The target was a lactococcin 972 family bacteriocin from Streptomyces.

Target sequence: MGCGGDQDGRFDLYAAGLHGASGGNWCYGYNLTTDGKYCYSNYYHSTKDHHSTVKIAGGSNTGYAFAGQTSYANRTAGAAYTCETFYSLDE

Starting minibinder sequence: EEEEVEIEIEIEIHLEDGRTITIPITARARSSSSSGSKRKKKRRLRITLTGPLTKEKILEAVQRMEEEAESEEEVEALDEAIIQFLKAAEELMS

This is the structural model for those sequences.
Amino acid sequence: MGCGGDQDGRFDLYAAGLHGASGGNWCYGYNLTTDGKYCYSNYYHSTKDHHSTVKIAGGSNTGYAFAGQTSYANRTAGAAYTCETFYSLDE
Amino acid sequence: EEEEVEIEIEIEIHLEDGRTITIPITARARSSSSSGSKRKKKRRLRITLTGPLTKEKILEAVQRMEEEAESEEEVEALDEAIIQFLKAAEELMS
Repeated sequence: MGCGGDQDGRFDLYAAGLHGASGGNWCYGYNLTTDGKYCYSNYYHSTKDHHSTVKIAGGSNTGYAFAGQTSYANRTAGAAYTCETFYSLDE
Repeated sequence: EEEEVEIEIEIEIHLEDGRTITIPITARARSSSSSGSKRKKKRRLRITLTGPLTKEKILEAVQRMEEEAESEEEVEALDEAIIQFLKAAEELMS
């Protein structure tokens, strides 16, 4: 339900976005700790199938979901890598 | 030709109680070439944080460090520098 934010009991830094996107809701960002950068892209659409993707440190991960469910994509890499997040409707 | 880049990072934190804390970090990146010559380049990055020390300001400093990288080798070296900074920042905020 919630998007992004601090994890319980840990010192971490985060950047997060949550907003309407193409008729659905897109929750994305990263958490940064001494373990590295956790990059995520989660997308919900009530009427269209969809997917979301993260790219970090030369690798990627994509999650797929049917309409009415949330797709989840995440990948952890080193702290200095850039977290790129995407979503798409499957039409 | 072999090239070594040294990035000297100095993070200076001016706390509200009047203390100034300086965190010096050195990141070193090395690349190789077929040449036998060695080259050494040195860059400096100075970051100043003022006012209440917050997670948002620490993240801004980290992002500034990320922007300094000009190669994959430098990204890997800065990863270690960022981890060192996060450990120091956690201690200051605890």

All structures and binding changes described here were computed predictions, not laboratory measurements.

## Round 1: Leu86→Glu

Leu86→Glu was predicted to bind far more loosely than the starting design, which served as the first template. Leu86, on the binder's second helix, had rested against target strand residues Leu13, Leu32 and Thr33. The variant could not be placed reliably, probably because a charged carboxylate suited this largely hydrophobic patch poorly.

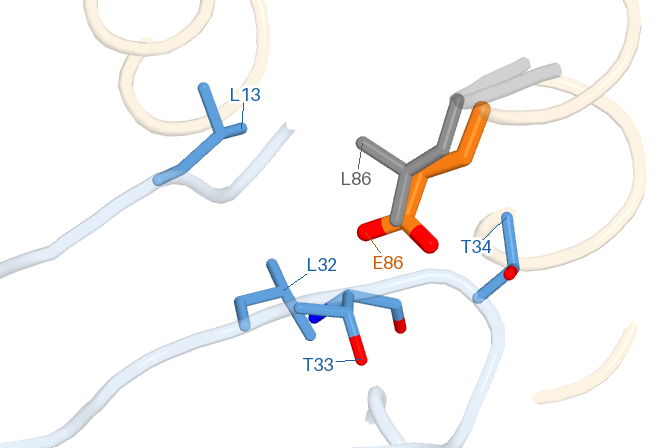
Leu86→Glu laid onto the template's pose, with the old side chain gray, the new one orange, and target Leu13, Leu32, Thr33 and Thr34 blue. The close-ups each come from a single predicted structure, whose polar contacts are dashed; the text goes by what most predictions agree on, which may be fewer bonds.

## Round 2: Leu59→Trp

The predicted effect of Leu59→Trp on binding was strongly detrimental. From the binder's first helix, Leu59 had touched target Leu13 and Tyr30. No dependable binding arrangement emerged with tryptophan, whose rigid indole may have been a poor fit against these strands.

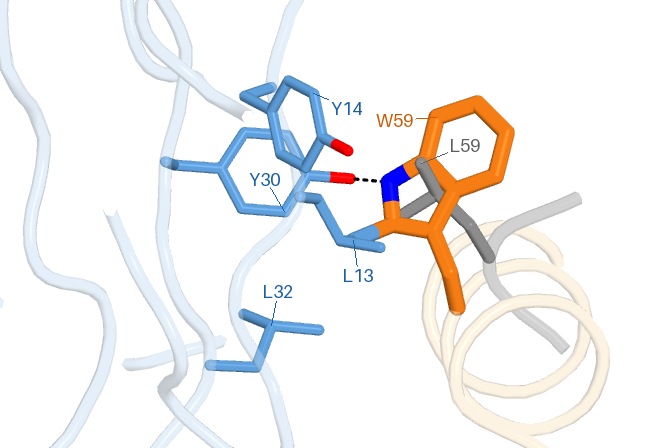
Leu59→Trp with target Leu13, Tyr14, Tyr30 and Leu32.

## Round 3: Asp79→Met

With Asp79→Met, modelled binding deteriorated sharply. Binder Asp79, on the second helix, had lain against target loop residue Gly78 and hydrogen-bonded to the backbone of target Ala79. The variant's position was uncertain, but methionine is a poor hydrogen-bonding partner and presumably could not replace that polar anchor.

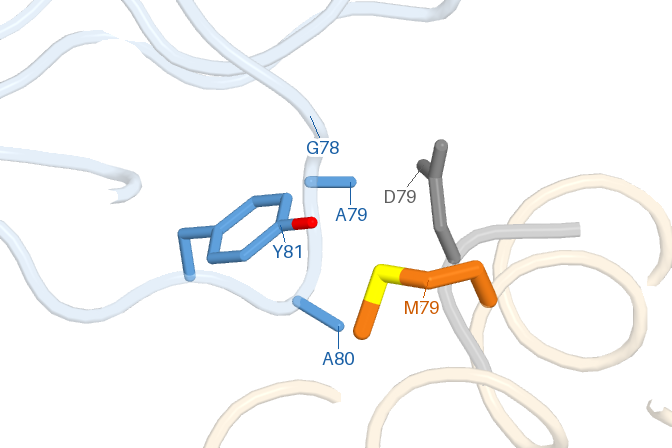
Asp79→Met laid onto the template's pose, with target Gly78, Ala79, Ala80 and Tyr81.

## Round 4: Lys55→Phe

Introducing Lys55→Phe greatly loosened the predicted grip on the target. Lys55, on the first helix, had combined a salt bridge to target Asp6, a hydrogen bond to the Asp12 backbone, and packing against Phe11 and Leu13. Phenylalanine kept only the packing, suggesting that the lysine's amino group mattered. Binder Leu86 also reached target Phe11, while Leu59 lost target Leu13.

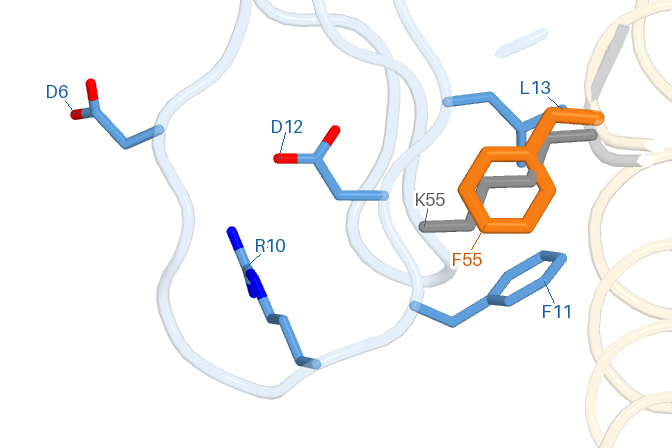
Lys55→Phe with target Asp6, Arg10, Phe11, Asp12 and Leu13.

## Round 5: Val75→Tyr

With Val75→Tyr in place, predicted binding was weaker than for the template. Both side chains met target loop residues Ala80 and Tyr81 from the second helix, so the larger ring found no new partner. Elsewhere, binder Lys55 lost its salt bridge to target Asp6. The extra bulk may have shifted the binder, though the contacts did not establish this.

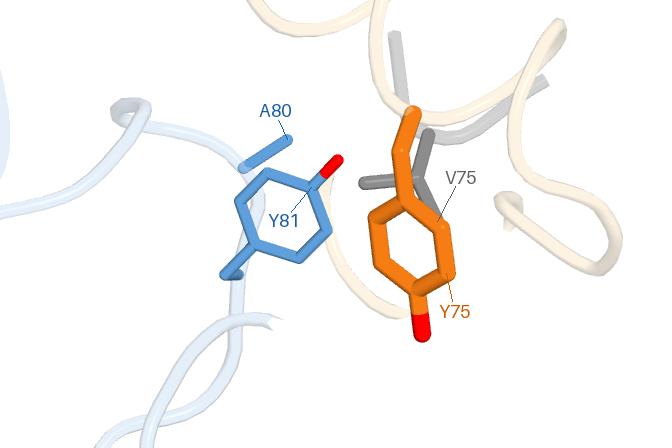
Val75→Tyr with target Ala80 and Tyr81.

## Round 6: Ile58→Phe

The Ile58→Phe variant had higher predicted affinity and became the template. Like isoleucine, the phenylalanine on the first helix leaned on target Leu13, and its broader face may have covered that side chain better. Its binder neighbors also adjusted: Lys55 moved its salt bridge from target Asp6 to Asp12, and Leu59 exchanged target Leu13 for Ala15.

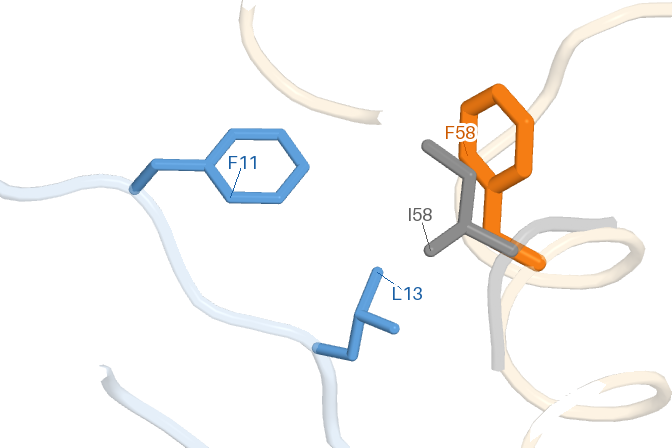
Ile58→Phe with target Phe11 and Leu13.

## Round 7: Glu66→Phe

Glu66→Phe was expected to bind much more loosely than the template. Glu66, on the first helix, had formed a salt bridge with target Lys37 and touched Ala80. The variant had no trustworthy placement, plausibly because an uncharged ring deprived the target lysine of its acidic partner.

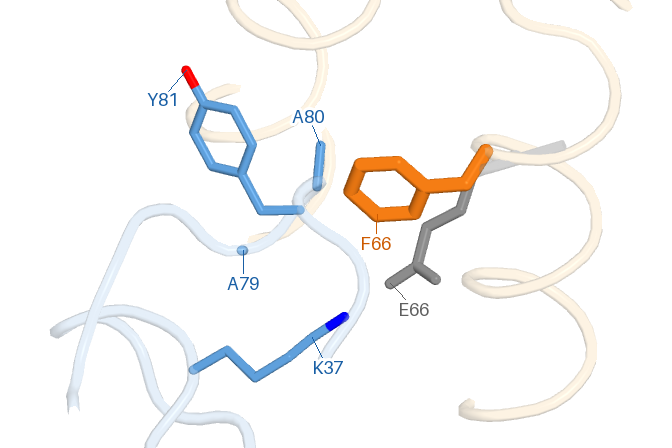
Glu66→Phe laid onto the template's pose, with target Lys37, Ala79, Ala80 and Tyr81.

## Round 8: Asp79→Asn

The computed effect of Asp79→Asn was favorable, and the mutation joined Phe58 in the template. Asparagine preserved the contact with target Gly78 and the hydrogen bond to the target's Ala79 backbone, while adding a hydrogen bond to the Ala80 backbone and contact with Tyr81. An amide is about the size of a carboxylate but can both donate and accept hydrogen bonds. That probably suited the loop backbone better than either aspartate or methionine.

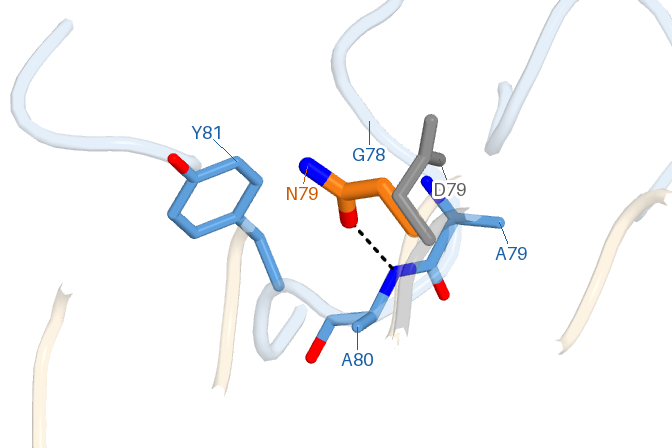
Asp79→Asn with target Gly78, Ala79, Ala80 and Tyr81.

## Round 9: Lys87→Arg

Predicted binding held steady with Lys87→Arg, and the template kept its lysine. On the second helix, Lys87 had rested against target Thr34, whereas arginine only grazed it. The charge was unchanged, and this contact apparently contributed little.

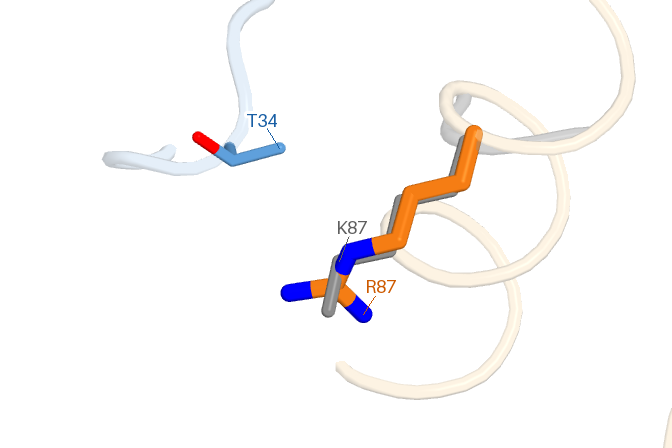
Lys87→Arg with target Thr34.

## Round 10: Ala89→Glu

Placing Ala89→Glu on the template severely weakened its modelled hold on the target. The methyl group of Ala89, on the second helix, had sat against target Phe11. Glutamate left the binding arrangement unresolved. Its charge, its length or both probably disagreed with this aromatic surface.

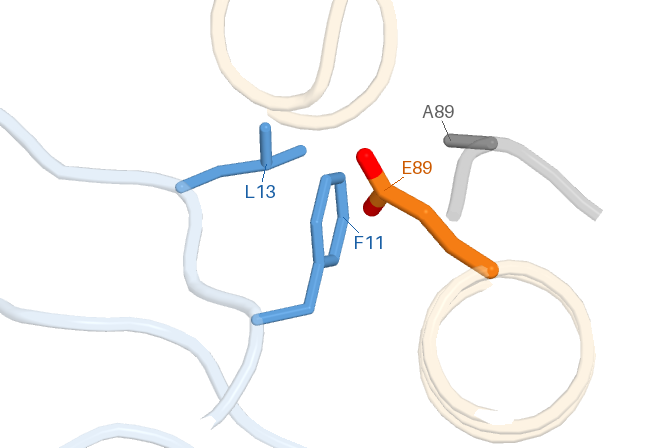
Ala89→Glu laid onto the template's pose, with target Phe11 and Leu13.

## Round 11: Gln63→Val

With Gln63→Val in place, predicted binding was about the same, and the mutation was not retained. Gln63, on the first helix, had hydrogen-bonded to target Tyr30 in the starting design but only brushed it in this template. Valine was similarly distant, so little seemed to be at stake.

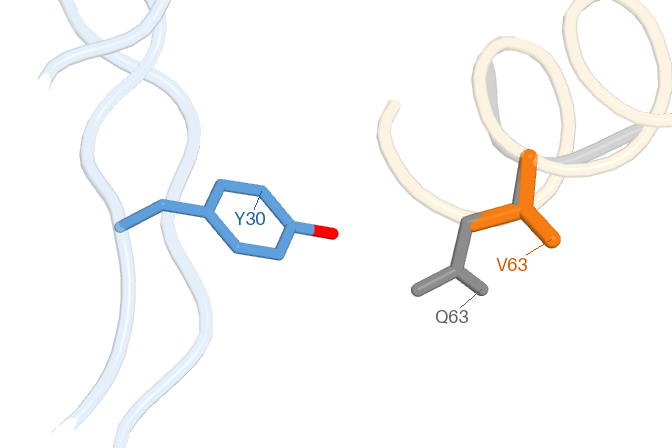
Gln63→Val with target Tyr30.

## Round 12: Val62→Ala

Val62→Ala increased predicted affinity and was carried forward with Phe58 and Asn79. Valine had pressed against target Leu32 from the first helix, while alanine scarcely reached it. Nearby, however, binder Leu59 gained contacts with target Leu13 and Tyr14, and Glu66 gained a hydrogen bond to target Thr82. Binder Lys87 lost target Thr34. Removing the branched side chain may have let the helix settle more favorably, with the benefit appearing at neighboring positions.

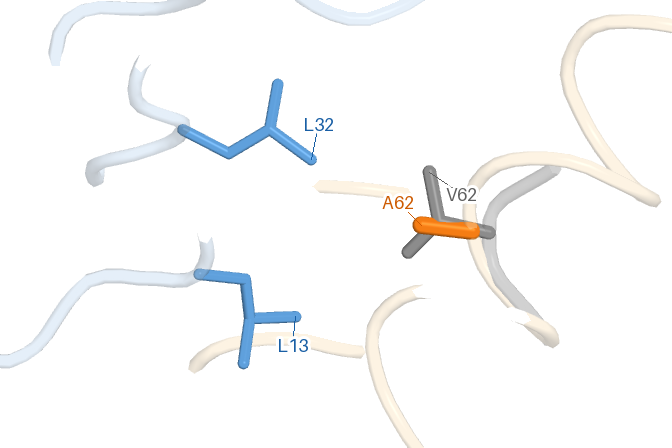
Val62→Ala with target Leu13 and Leu32.

## Round 13: Phe85→Leu

Phe85→Leu was predicted to be on par with the template, which stayed unchanged. Phe85, on the second helix, had only skimmed target Leu13, and leucine made no consistent target contact. Binder Leu86 picked up target Phe11 without an evident benefit. Position 85 appeared peripheral to binding.

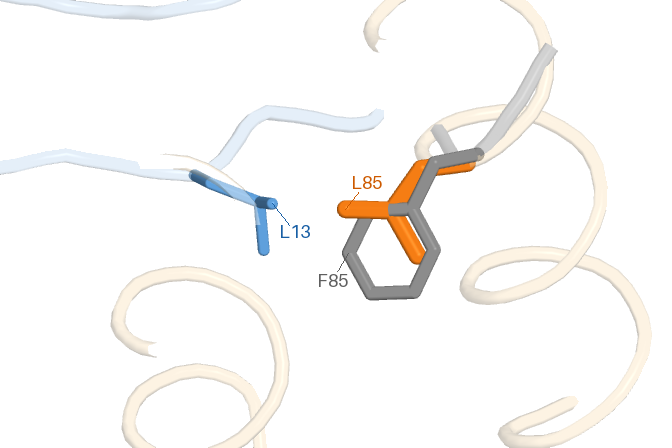
Phe85→Leu with target Leu13.

## Round 14: Val75→Thr

The modelled effect of Val75→Thr was neutral, so valine remained. Threonine kept the contacts with target Ala80 and Tyr81, and binder Lys87 regained target Thr34. Threonine closely matches valine in shape. Taken with the tyrosine result, this suggested that compactness mattered more here than a fully nonpolar side chain.

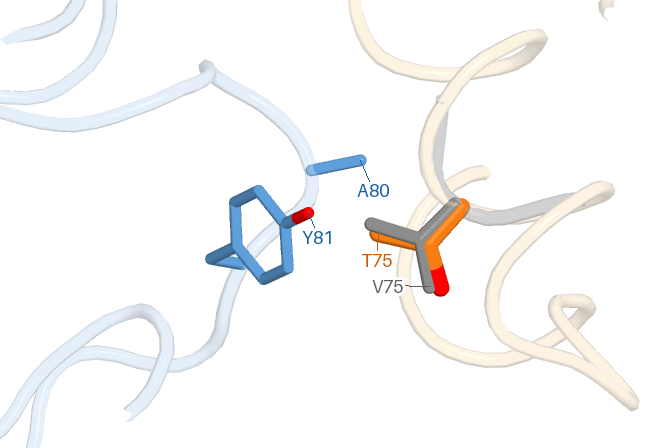
Val75→Thr with target Ala80 and Tyr81.

## Round 15: Leu86→Met

Computed binding stayed level with Leu86→Met, and leucine was kept. Methionine maintained the contacts with target Leu13, Leu32 and Thr33 and extended to Phe11 and Asp12. Unlike glutamate, it preserved the hydrophobic character this patch seemed to need, but its wider reach brought no clear gain.

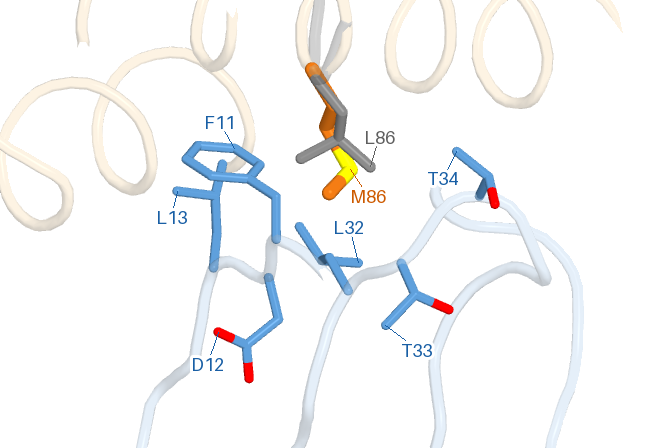
Leu86→Met with target Phe11, Asp12, Leu13, Leu32, Thr33 and Thr34.

## Round 16: Gln63→Glu

Adding Gln63→Glu left the predicted grip essentially unchanged, and it was not adopted. In this template binder Gln63 again hydrogen-bonded to target Tyr30, and glutamate did likewise, as either can accept a bond from a tyrosine hydroxyl. Binder Leu59 lost target Tyr14 at no apparent cost.

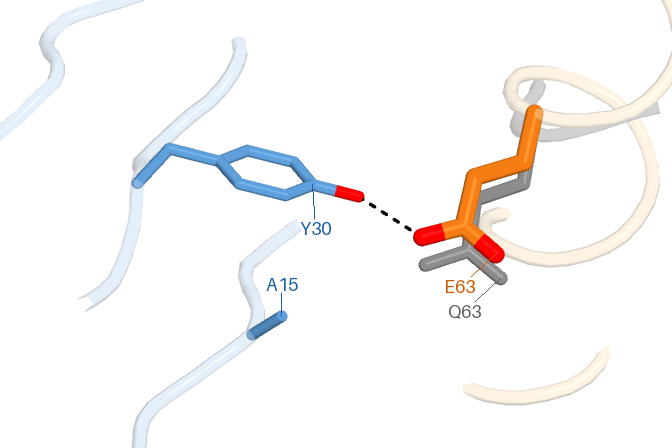
Gln63→Glu with target Ala15 and Tyr30.

## Round 17: Ile83→His

With Ile83→His in place, expected binding resembled that of the template, which kept isoleucine. Both residues lay against target Thr34 from the second helix, and histidine also hydrogen-bonded to its backbone. The new bond may merely have offset the cost of drawing a polar ring away from water.

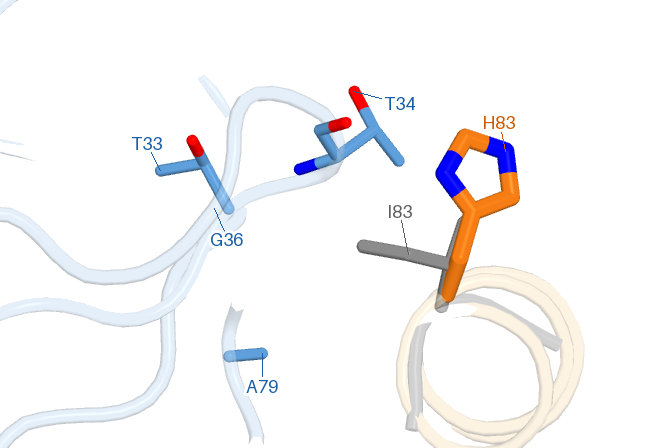
Ile83→His with target Thr33, Thr34, Gly36 and Ala79.

## Round 18: Ala62→Ser

The Ala62→Ser variant roughly matched the template in predicted affinity, and alanine stayed. Serine, like alanine, hardly reached target Leu32. Binder Lys87 regained target Thr34, while Glu66 lost its packing against target Thr82. The result fitted a preference for a small side chain at position 62, with or without a hydroxyl.

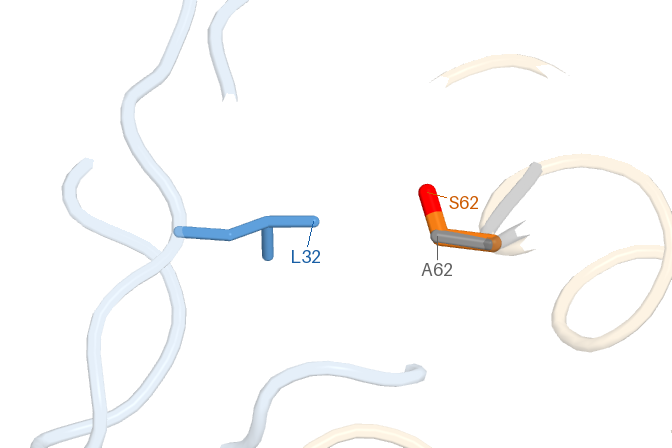
Ala62→Ser with target Leu32.

## Round 19: Leu59→Trp

Leu59→Trp, now tested on the updated template, was predicted to bind far more loosely and was discarded. This time the variant could be placed: tryptophan kept leucine's contacts with target Leu13, Tyr14, Ala15 and Tyr30, and added a hydrogen bond to Tyr30. Binder Lys87 regained target Thr34, but Glu66 lost its packing against target Thr82, as did Glu72 against target Tyr81. The indole may have tilted the binder away from that loop, although the contacts did not fully explain so large a drop.

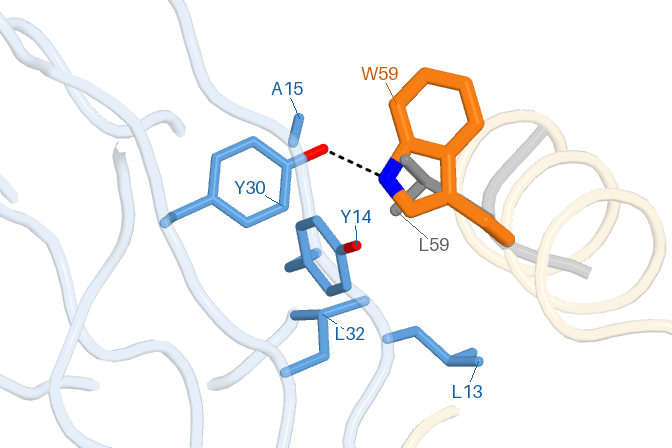
Leu59→Trp with target Leu13, Tyr14, Ala15, Tyr30 and Leu32.

## What the predictions favor

The best design carried Ile58→Phe/Val62→Ala/Asp79→Asn. It had a confidently modelled interface and was predicted to bind far better than the starting design.

Final minibinder sequence: EEEEVEIEIEIEIHLEDGRTITIPITARARSSSSSGSKRKKKRRLRITLTGPLTKEKFLEAAQRMEEEAESEEEVEALNEAIIQFLKAAEELMS

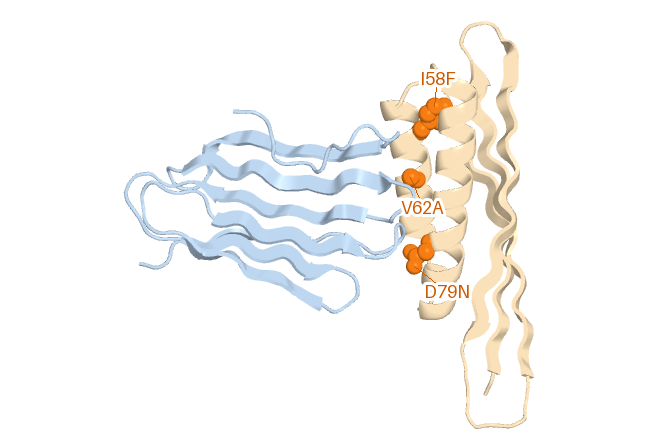
The final complex, with the target pale blue, the binder pale orange, and side chains that differ from the start shown as orange spheres.

The predictions favored well-fitted hydrophobic side chains over the target's Phe11 and the strand surface around Leu13, Tyr30 and Leu32. On the binder, this meant phenylalanine at 58, leucine at 59, leucine or methionine at 86, and alanine at 89. A small residue at 62, alanine or serine, appeared to leave room for that arrangement. Binder Glu90 and Met93 also touched target Phe11 but were never varied.

Polar anchors were favored around this surface: binder Lys55 for target Asp12, binder Glu66 for target Lys37 and Thr82, and binder Asn79 for the backbone of target Ala79 and Ala80. Beside target Ala80 and Tyr81, binder position 75 suited a compact valine or threonine. Binder Glu72 and Ile82 also met that loop but went untested, while positions 63, 83, 85 and 87 tolerated the substitutions tried.

The predictions argued against glutamate at binder positions 86 and 89, bulky aromatics at 59 and 75, and nonpolar replacements for the anchors at 55, 66 and 79. They favored matching each side chain's size and polarity to its patch of the target over simply adding contacts.